Interviewer: The target is 2,3-bisphosphoglycerate-dependent phosphoglycerate mutase from Bacteroidota: MKKYICFLIFLASITVFGQSKDEIRIIIVRHAEKMTDNPKEKDPELTTKGNERAVDLATRLHESGKIDVAYTTDYKRTRNTAQPTATSNKITLQIYDASKLQEFAKNVLTKDFNKTVLIVGHSNTVLETIEALGGKRPIDSIGDQEYDNAFLMLIKADGSIKTEVFKYGAPSSNTEGPQMMH

The starting design is a 66-residue minibinder: STTELARAAILLNFDLRQRRLSLERSGRGNSDEYREVEAAERAVRPMMRMIARRLREEREAAEDSN

Here is the predicted structure of the unmutated complex.
Amino acid sequence: MKKYICFLIFLASITVFGQSKDEIRIIIVRHAEKMTDNPKEKDPELTTKGNERAVDLATRLHESGKIDVAYTTDYKRTRNTAQPTATSNKITLQIYDASKLQEFAKNVLTKDFNKTVLIVGHSNTVLETIEALGGKRPIDSIGDQEYDNAFLMLIKADGSIKTEVFKYGAPSSNTEGPQMMH
Amino acid sequence: STTELARAAILLNFDLRQRRLSLERSGRGNSDEYREVEAAERAVRPMMRMIARRLREEREAAEDSN
Repeated sequence: MKKYICFLIFLASITVFGQSKDEIRIIIVRHAEKMTDNPKEKDPELTTKGNERAVDLATRLHESGKIDVAYTTDYKRTRNTAQPTATSNKITLQIYDASKLQEFAKNVLTKDFNKTVLIVGHSNTVLETIEALGGKRPIDSIGDQEYDNAFLMLIKADGSIKTEVFKYGAPSSNTEGPQMMH
Repeated sequence: STTELARAAILLNFDLRQRRLSLERSGRGNSDEYREVEAAERAVRPMMRMIARRLREEREAAEDSN
């Protein structure tokens, strides 16, 4: 409950002003639940539960305000996680290369000032993306079955950077509440 | 514009941070270059705060004119 209240308060502050002002507002998530039934499949689709999570993300973000840009890696699971949000906001997905996160971070800083941004990545890249953007990792790692973290970053004109982690949607692993780095 | 100054200051701060971290990763955290970059990074922050204040003042003035 604390996790959803904090997330709602953060998103509500975005709604009060309509759009990001004098900052970059960033929501970062791992792709939603993926199919695992074929171990040879290198680009699996989302499960039914994963598609529900993608829709829940879009619904929650839509209630809080406009998403101006959505970035994903070029995999079905990441694109499909972002697609309901992109559709709801009438934007197209922008593809980024997770092996070049410093270049990606610089692109965001150059182009997305005063915008609200969705970034969809992977369990082994999301925290590194936070660091590339200049934030501090709020947790040490993301577990293989952990799909319910939303990372919220504010990169402000005064040079301050705030990073928070919250749970969203259906619990993935029977774990409740955010896992904070120490 | 003030917005363009804010963007440039954010990018400068980012570039300085990346250079400092690169020097740390290469074992040069005690070098003169590291100290110079760190000092520049500290010096950029008051400038960023001043730009941010001006942005806020400009937005408040524009909102009051509506």

Where do they meet?

Designer: The binder's first helix lies along target Gln102, Ala105, Lys106, Leu109, Thr110 and Phe113, reaching Glu131 and Gly134. Its second helix meets Phe113 and the target loops around Asp22 and Asp158. All structures and outcomes here are computed predictions, with no binding measurements behind them.

Interviewer: What happens with the binder swaps Leu11→Ile, Arg25→Glu and Ala52→Arg?

Designer: Predicted binding is much weaker, and no reliable complex emerges. Binder Leu11 rested on target Leu109, and Ala52 against target Ala157 and Asp158. Arginine may be too bulky for that spot despite the nearby acid, though its effect isn't isolated.

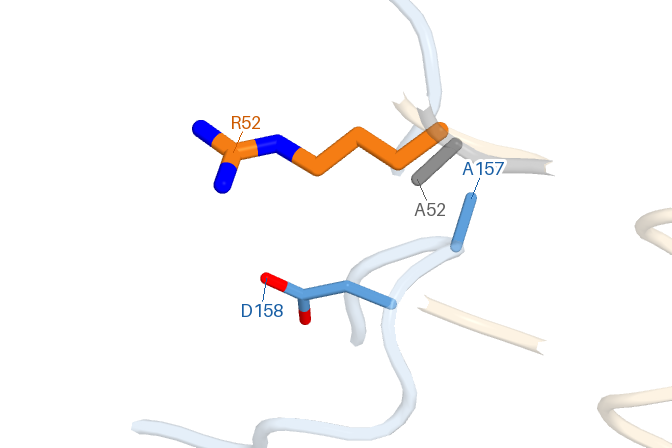
Ala52→Arg overlaid on the earlier pose, with the old side chain gray, the new one orange and target Ala157 and Asp158 blue. Dashes in these pictures mark polar contacts in a single prediction; the text counts only contacts that most of the models share.

Interviewer: And Ala6→Val, Arg7→Val, Asp15→Asn and Arg17→Met?

Designer: Predicted affinity is essentially unchanged, so the start remains the working design. The salt bridge to target Lys106 and the hydrogen bond to Glu131's backbone disappear, while binder Val6 adds target Ala157 and Val7 adds Phe113. Extra nonpolar packing may offset the polar losses.

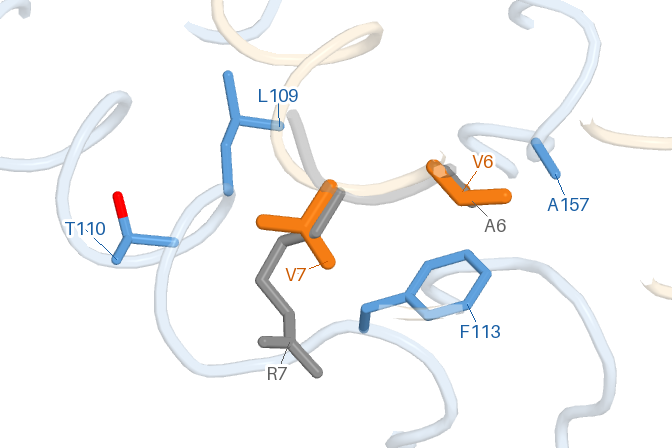
Arg7→Val and Ala6→Val near target Thr110, Phe113 and Ala157.

Interviewer: What about Ile10→Ala, Gln18→Met and Ala43→Glu?

Designer: This variant underperforms badly in silico, with no dependable placement. Binder Ile10 covered target Leu109, Phe113 and Ala157, and Gln18 hydrogen-bonded to target Gln102. The swaps trim the first side chain, make the second nonpolar and add charge outside the contacts. Which matters is unresolved.

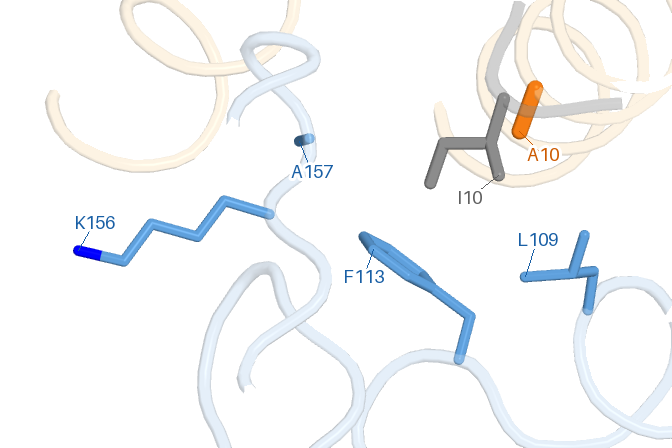
Ile10→Ala beside target Leu109, Phe113 and Ala157.

Interviewer: Phe14→Tyr, Arg25→Leu, Leu55→Ile and Arg59→Ala?

Designer: Predicted affinity falls sharply, and the pose is uncertain. Binder Phe14 lay on target Ala105, Lys106 and Leu109, where burying a hydroxyl could be costly. Alanine also cannot reproduce binder Arg59's salt bridge to target Asp22.

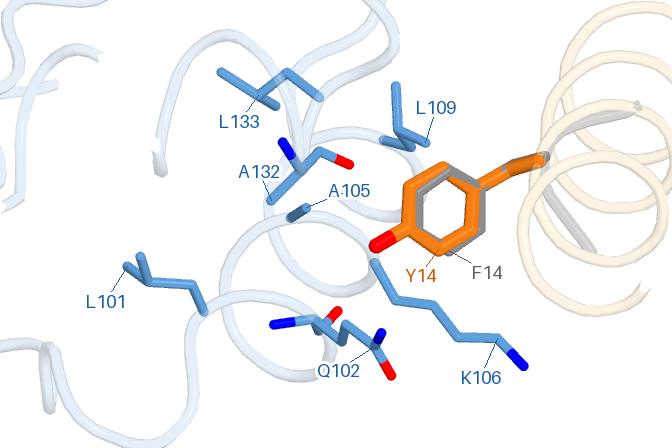
Phe14→Tyr among target Ala105, Lys106 and Leu109.

Interviewer: How do Glu4→Asp, Arg17→Met, Gln18→Met and Arg54→Gln fare?

Designer: The variant is expected to be a weaker binder. The methionines give up hydrogen bonds to target Glu131 and Gln102. The binder shifts, taking Ile10 off target Leu109 and Phe14 off Ala105, so losing both polar anchors together may loosen the helix.

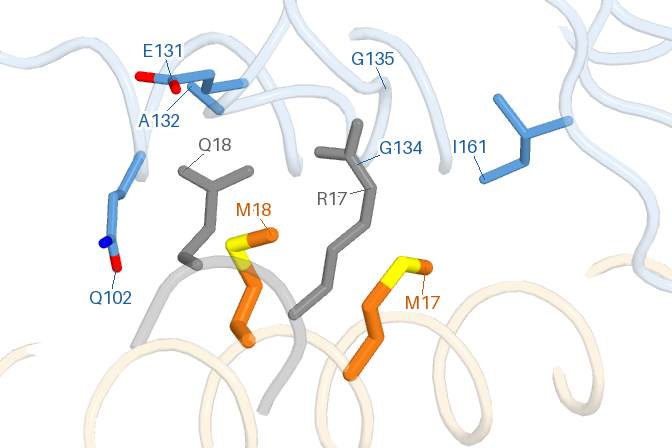
Arg17→Met and Gln18→Met near target Gln102, Glu131 and Gly134.

Interviewer: Ala6→Val, Met48→Phe, Leu55→His and Arg56→Tyr?

Designer: Predicted binding is far weaker, without a trustworthy pose. Binder Leu55 sat against target Asp22 and Phe113, and Met48 against target Asp158 and Gly159. Polar histidine and rigid phenylalanine may fit those surfaces poorly.

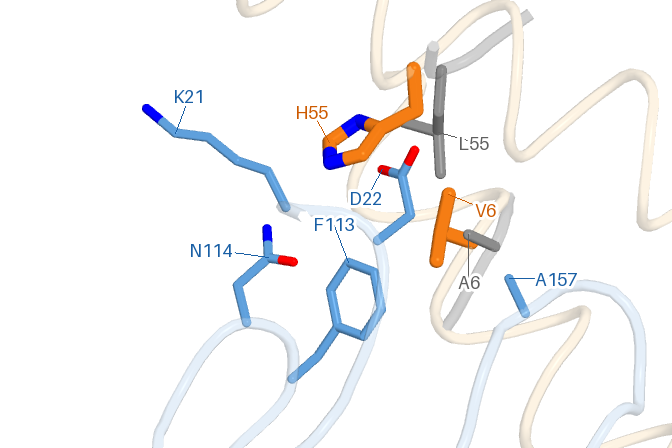
Leu55→His and Ala6→Val around target Asp22 and Phe113.

Interviewer: What of Ala6→Pro, Arg25→Gln, Ala52→Ser and Glu63→Ile?

Designer: They underperform heavily in silico, leaving the docking unsettled. Proline could distort the helix where binder Ala6 met target Phe113, while serine brings a hydroxyl to the packing against target Ala157 and Asp158.

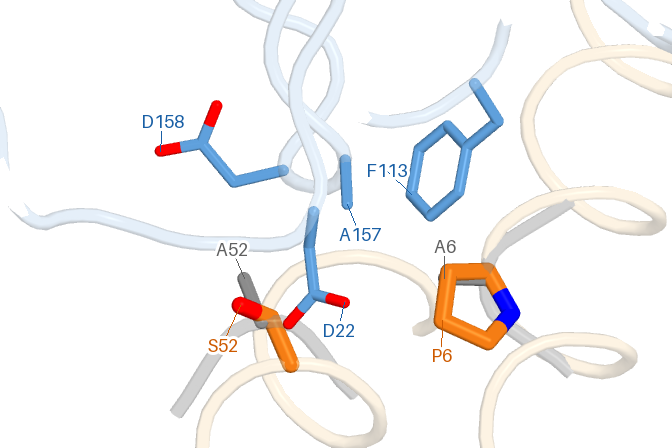
Ala52→Ser and Ala6→Pro with target Phe113, Ala157 and Asp158.

Interviewer: Leu11→Gly, Arg28→Leu, Arg54→Gln and Arg56→Lys?

Designer: Predicted affinity rises, and this becomes the working design. Binder position 11 leaves target Leu109 and only grazes Lys106 and Thr110. Binder Phe14 gains target Gln102, while Met48 loses Gly159. Removing leucine's bulk may let the helix settle differently, but the other swaps, though making little or no contact, could contribute.

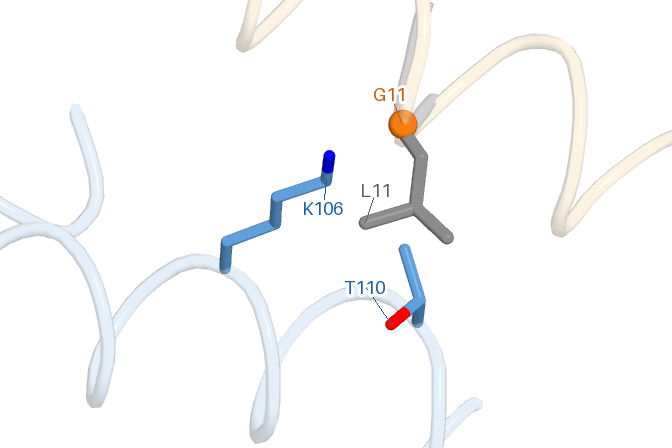
Leu11→Gly opposite target Lys106 and Thr110.

Interviewer: From there, Arg7→Lys, Leu12→Val, Asn13→Gln and Arg45→Lys?

Designer: Predicted binding holds level, so none is kept. Binder position 7 trades its contacts with target Thr110, including a backbone hydrogen bond, for packing on Phe113. In the shifted pose, binder Arg17 bonds to target Ala132's backbone and Met48 regains Gly159, perhaps balancing the loss.

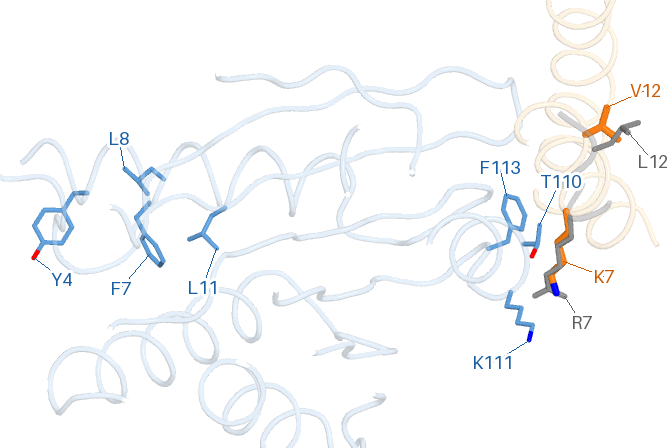
Arg7→Lys and Leu12→Val with target Thr110, Lys111 and Phe113.

Interviewer: And Glu36→Arg, Leu55→Ile and Glu58→Asn?

Designer: Predicted affinity falls steeply. Binder Ile55 keeps target Asp22 but loses Phe113, as does binder Ala6. The other swapped positions make no lasting contact, which suggests that isoleucine, branching nearer the backbone, cannot reach the ring as leucine does.

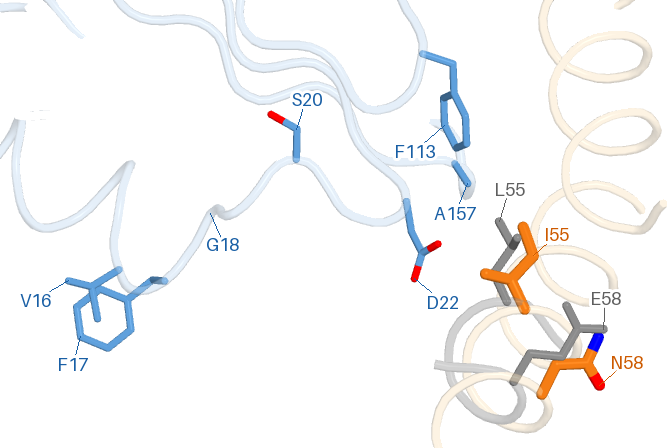
Leu55→Ile and Glu58→Asn with target Asp22 and Phe113.

Interviewer: Leu5→Lys, Val44→Arg, Arg45→His and Arg59→Phe?

Designer: A much weaker binder is expected, with no reliable placement. Among these binder residues, only Arg59 had a firm contact, its salt bridge to target Asp22. Uncharged phenylalanine cannot supply that, a plausible cause.

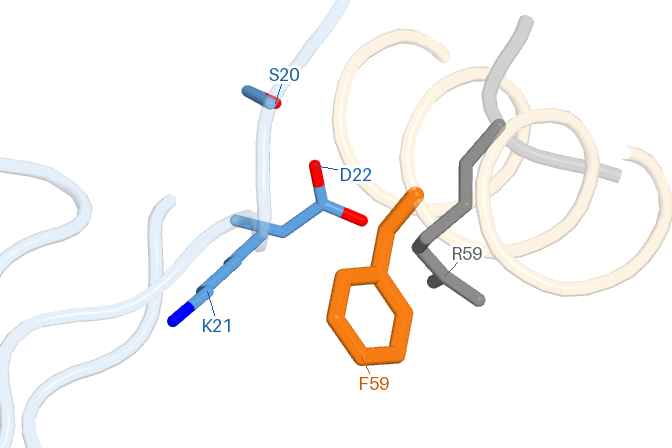
Arg59→Phe beside target Lys21 and Asp22.

Interviewer: What about Thr3→Ala, Phe14→Lys, Leu16→Met and Lys56→Met?

Designer: The variant greatly underperforms in silico, and its pose is unresolved. Binder Phe14 spanned target Gln102, Ala105, Lys106 and Leu109. Lysine removes that ring and could put positive charge beside Lys106. Shortening binder Thr3 may also cost packing on target Phe113.

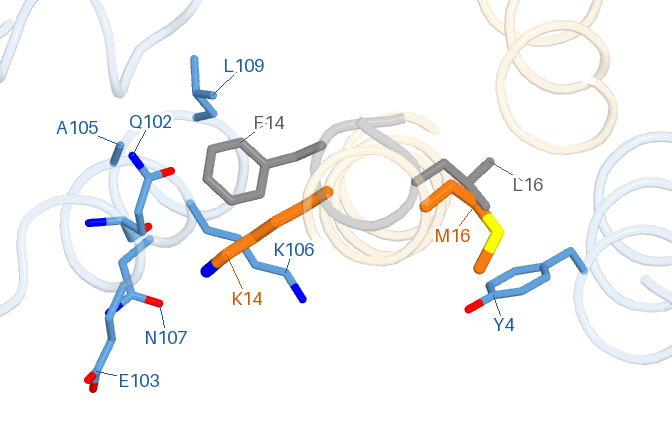
Phe14→Lys and Leu16→Met with target Gln102, Lys106 and Leu109.

Interviewer: Arg7→Thr, Arg19→Leu and Met47→Tyr?

Designer: Predicted binding is weaker. Binder Thr7 touches target Phe113 but loses arginine's packing and backbone hydrogen bond at Thr110. Its shorter reach may matter, though the swaps away from the contacts could too.

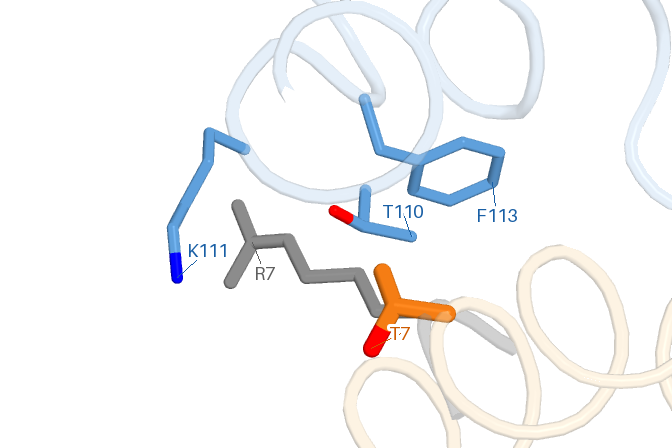
Arg7→Thr near target Thr110 and Phe113.

Interviewer: How about Gln18→Met, Pro46→Ala and Ala62→Arg?

Designer: This variant outperforms the working design in silico and replaces it. Binder Met18 lies against target Gln102 instead of hydrogen-bonding to it, and binder Arg17 gains bonds to the backbones of target Glu131 and Ala132. Replacing proline may also steady the second helix. Met18 appeared in earlier losing variants, so its value may depend on context.

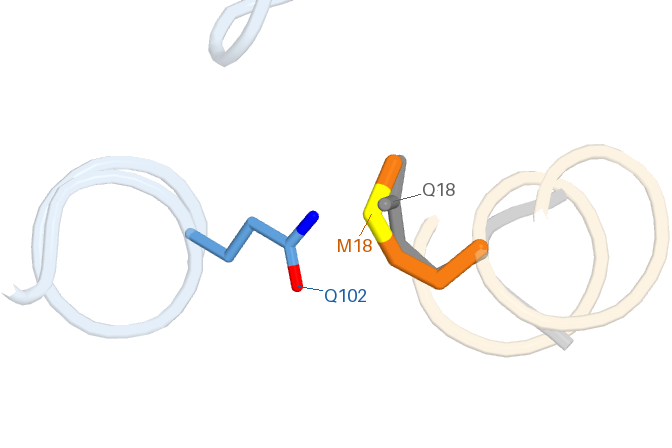
Gln18→Met beside target Gln102.

Interviewer: Phe14→Val, Arg17→Asn, Arg49→Glu and Arg59→Glu?

Designer: Predicted affinity falls a long way, with no credible complex. Valine offers less surface than binder Phe14, and asparagine probably cannot reach the target carbonyls that Arg17 held. The glutamates could be repelled by target Asp158 and Asp22.

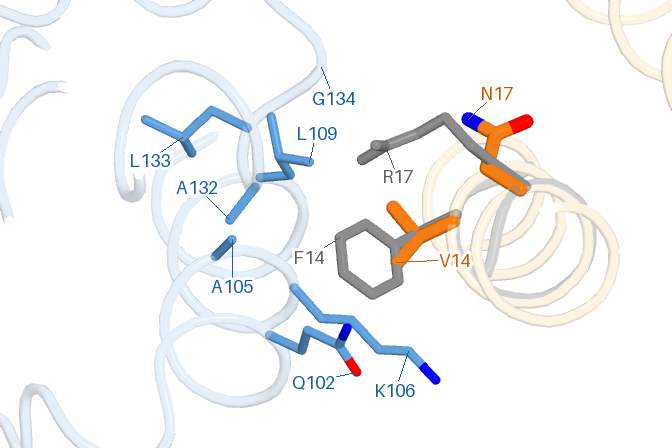
Phe14→Val and Arg17→Asn with target Lys106, Leu109 and Ala132.

Interviewer: And Arg7→Asn, Ile10→Met, Arg17→Thr and Arg59→Trp?

Designer: Predicted binding is much weaker, and the placement doubtful. The binder's arginines bonded to the target backbone at Thr110, Lys111, Glu131 and Ala132, and paired with Asp22. Removing these long, positive side chains together probably releases both ends of the interface.

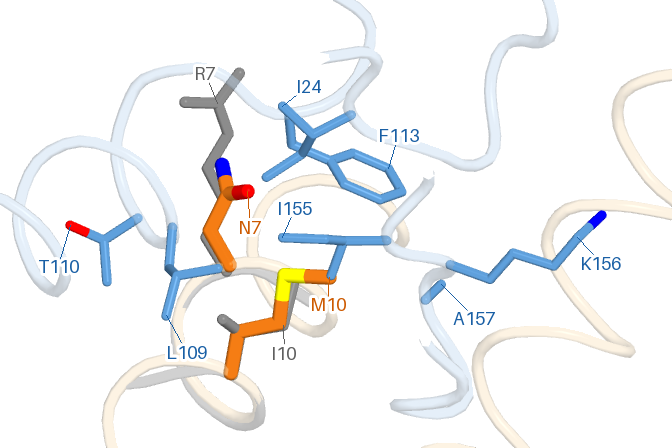
Ile10→Met and Arg7→Asn near target Leu109, Thr110 and Phe113.

Interviewer: Arg7→Leu, Met48→Val, Arg49→His and Arg59→Lys?

Designer: This is expected to be a far weaker binder, lacking a settled pose. Leucine cannot make binder Arg7's hydrogen bonds, and valine may fall short of target Asp158. Lysine keeps the charge facing target Asp22, but that doesn't rescue the combination.

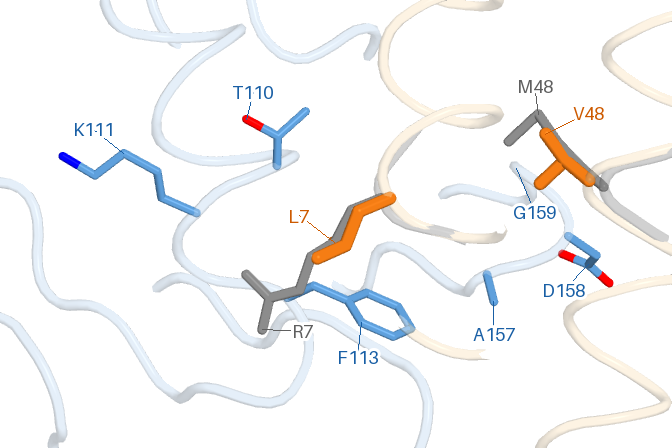
Arg7→Leu and Met48→Val with target Thr110, Phe113 and Asp158.

Interviewer: What about Leu5→Gln, Arg7→Lys, Ile10→Ala and Glu38→Arg?

Designer: Predicted binding is stronger, and these swaps are kept. Binder Lys7 rests on target Thr110 and Phe113 without arginine's hydrogen bonds, Ala10 merely brushes target Leu109 and Thr110, and the other two make no lasting contact. The contacts don't explain the gain, but Ala10, once part of a losing variant, is tolerated here.

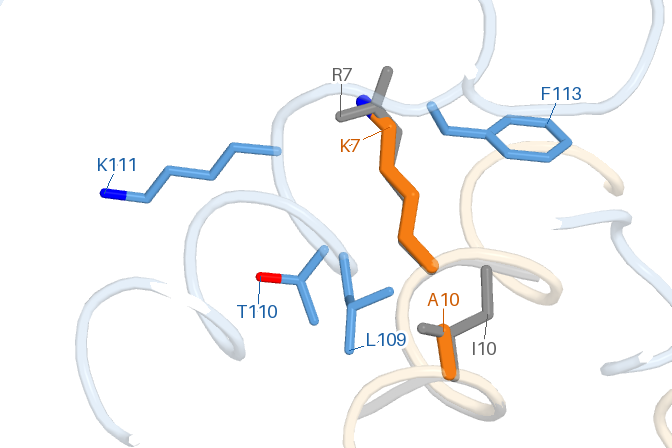
Arg7→Lys and Ile10→Ala near target Leu109, Thr110 and Phe113.

Interviewer: Which design is best overall?

Designer: That one, which far outperforms the start in silico. It carries Leu5→Gln, Arg7→Lys, Ile10→Ala, Leu11→Gly, Gln18→Met, Arg28→Leu, Glu38→Arg, Pro46→Ala, Arg54→Gln, Arg56→Lys and Ala62→Arg: STTEQAKAAAGLNFDLRMRRLSLERSGLGNSDEYREVRAAERAVRAMMRMIARQLKEEREAREDSN

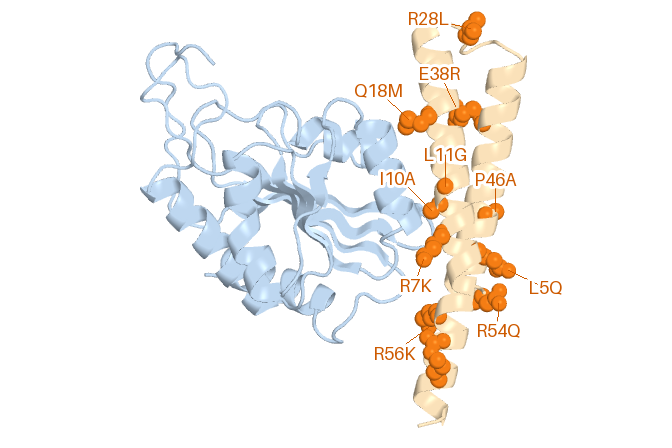
The final complex, with the target pale blue, the binder pale orange and side chains differing from the start as orange spheres.

Interviewer: So what does this target want from a binder?

Designer: The predictions favor nonpolar packing flanked by polar anchors. Binder Phe14 supplies a ring over the target helix from Gln102 to Leu109, while binder Thr3, Ala6, Lys7 and Leu55 surround target Phe113. The binder's small Ala52 and flexible Met48 suit the target loop around Asp158. For anchors, the favored designs keep Arg17 at the backbone of target Glu131 and Ala132, Arg59 at target Asp22 and Asp15 at target Lys106, although Asp15 and Arg17 are replaceable in one combination.

The best prediction also has small residues at binder positions 10 and 11 and methionine at 18. The predictions disfavor variants that replace binder Phe14, Ala52, Leu55 or Arg59, put proline in the first helix, or point acids at the target's aspartates. Every swap comes with others, so these preferences remain inferences.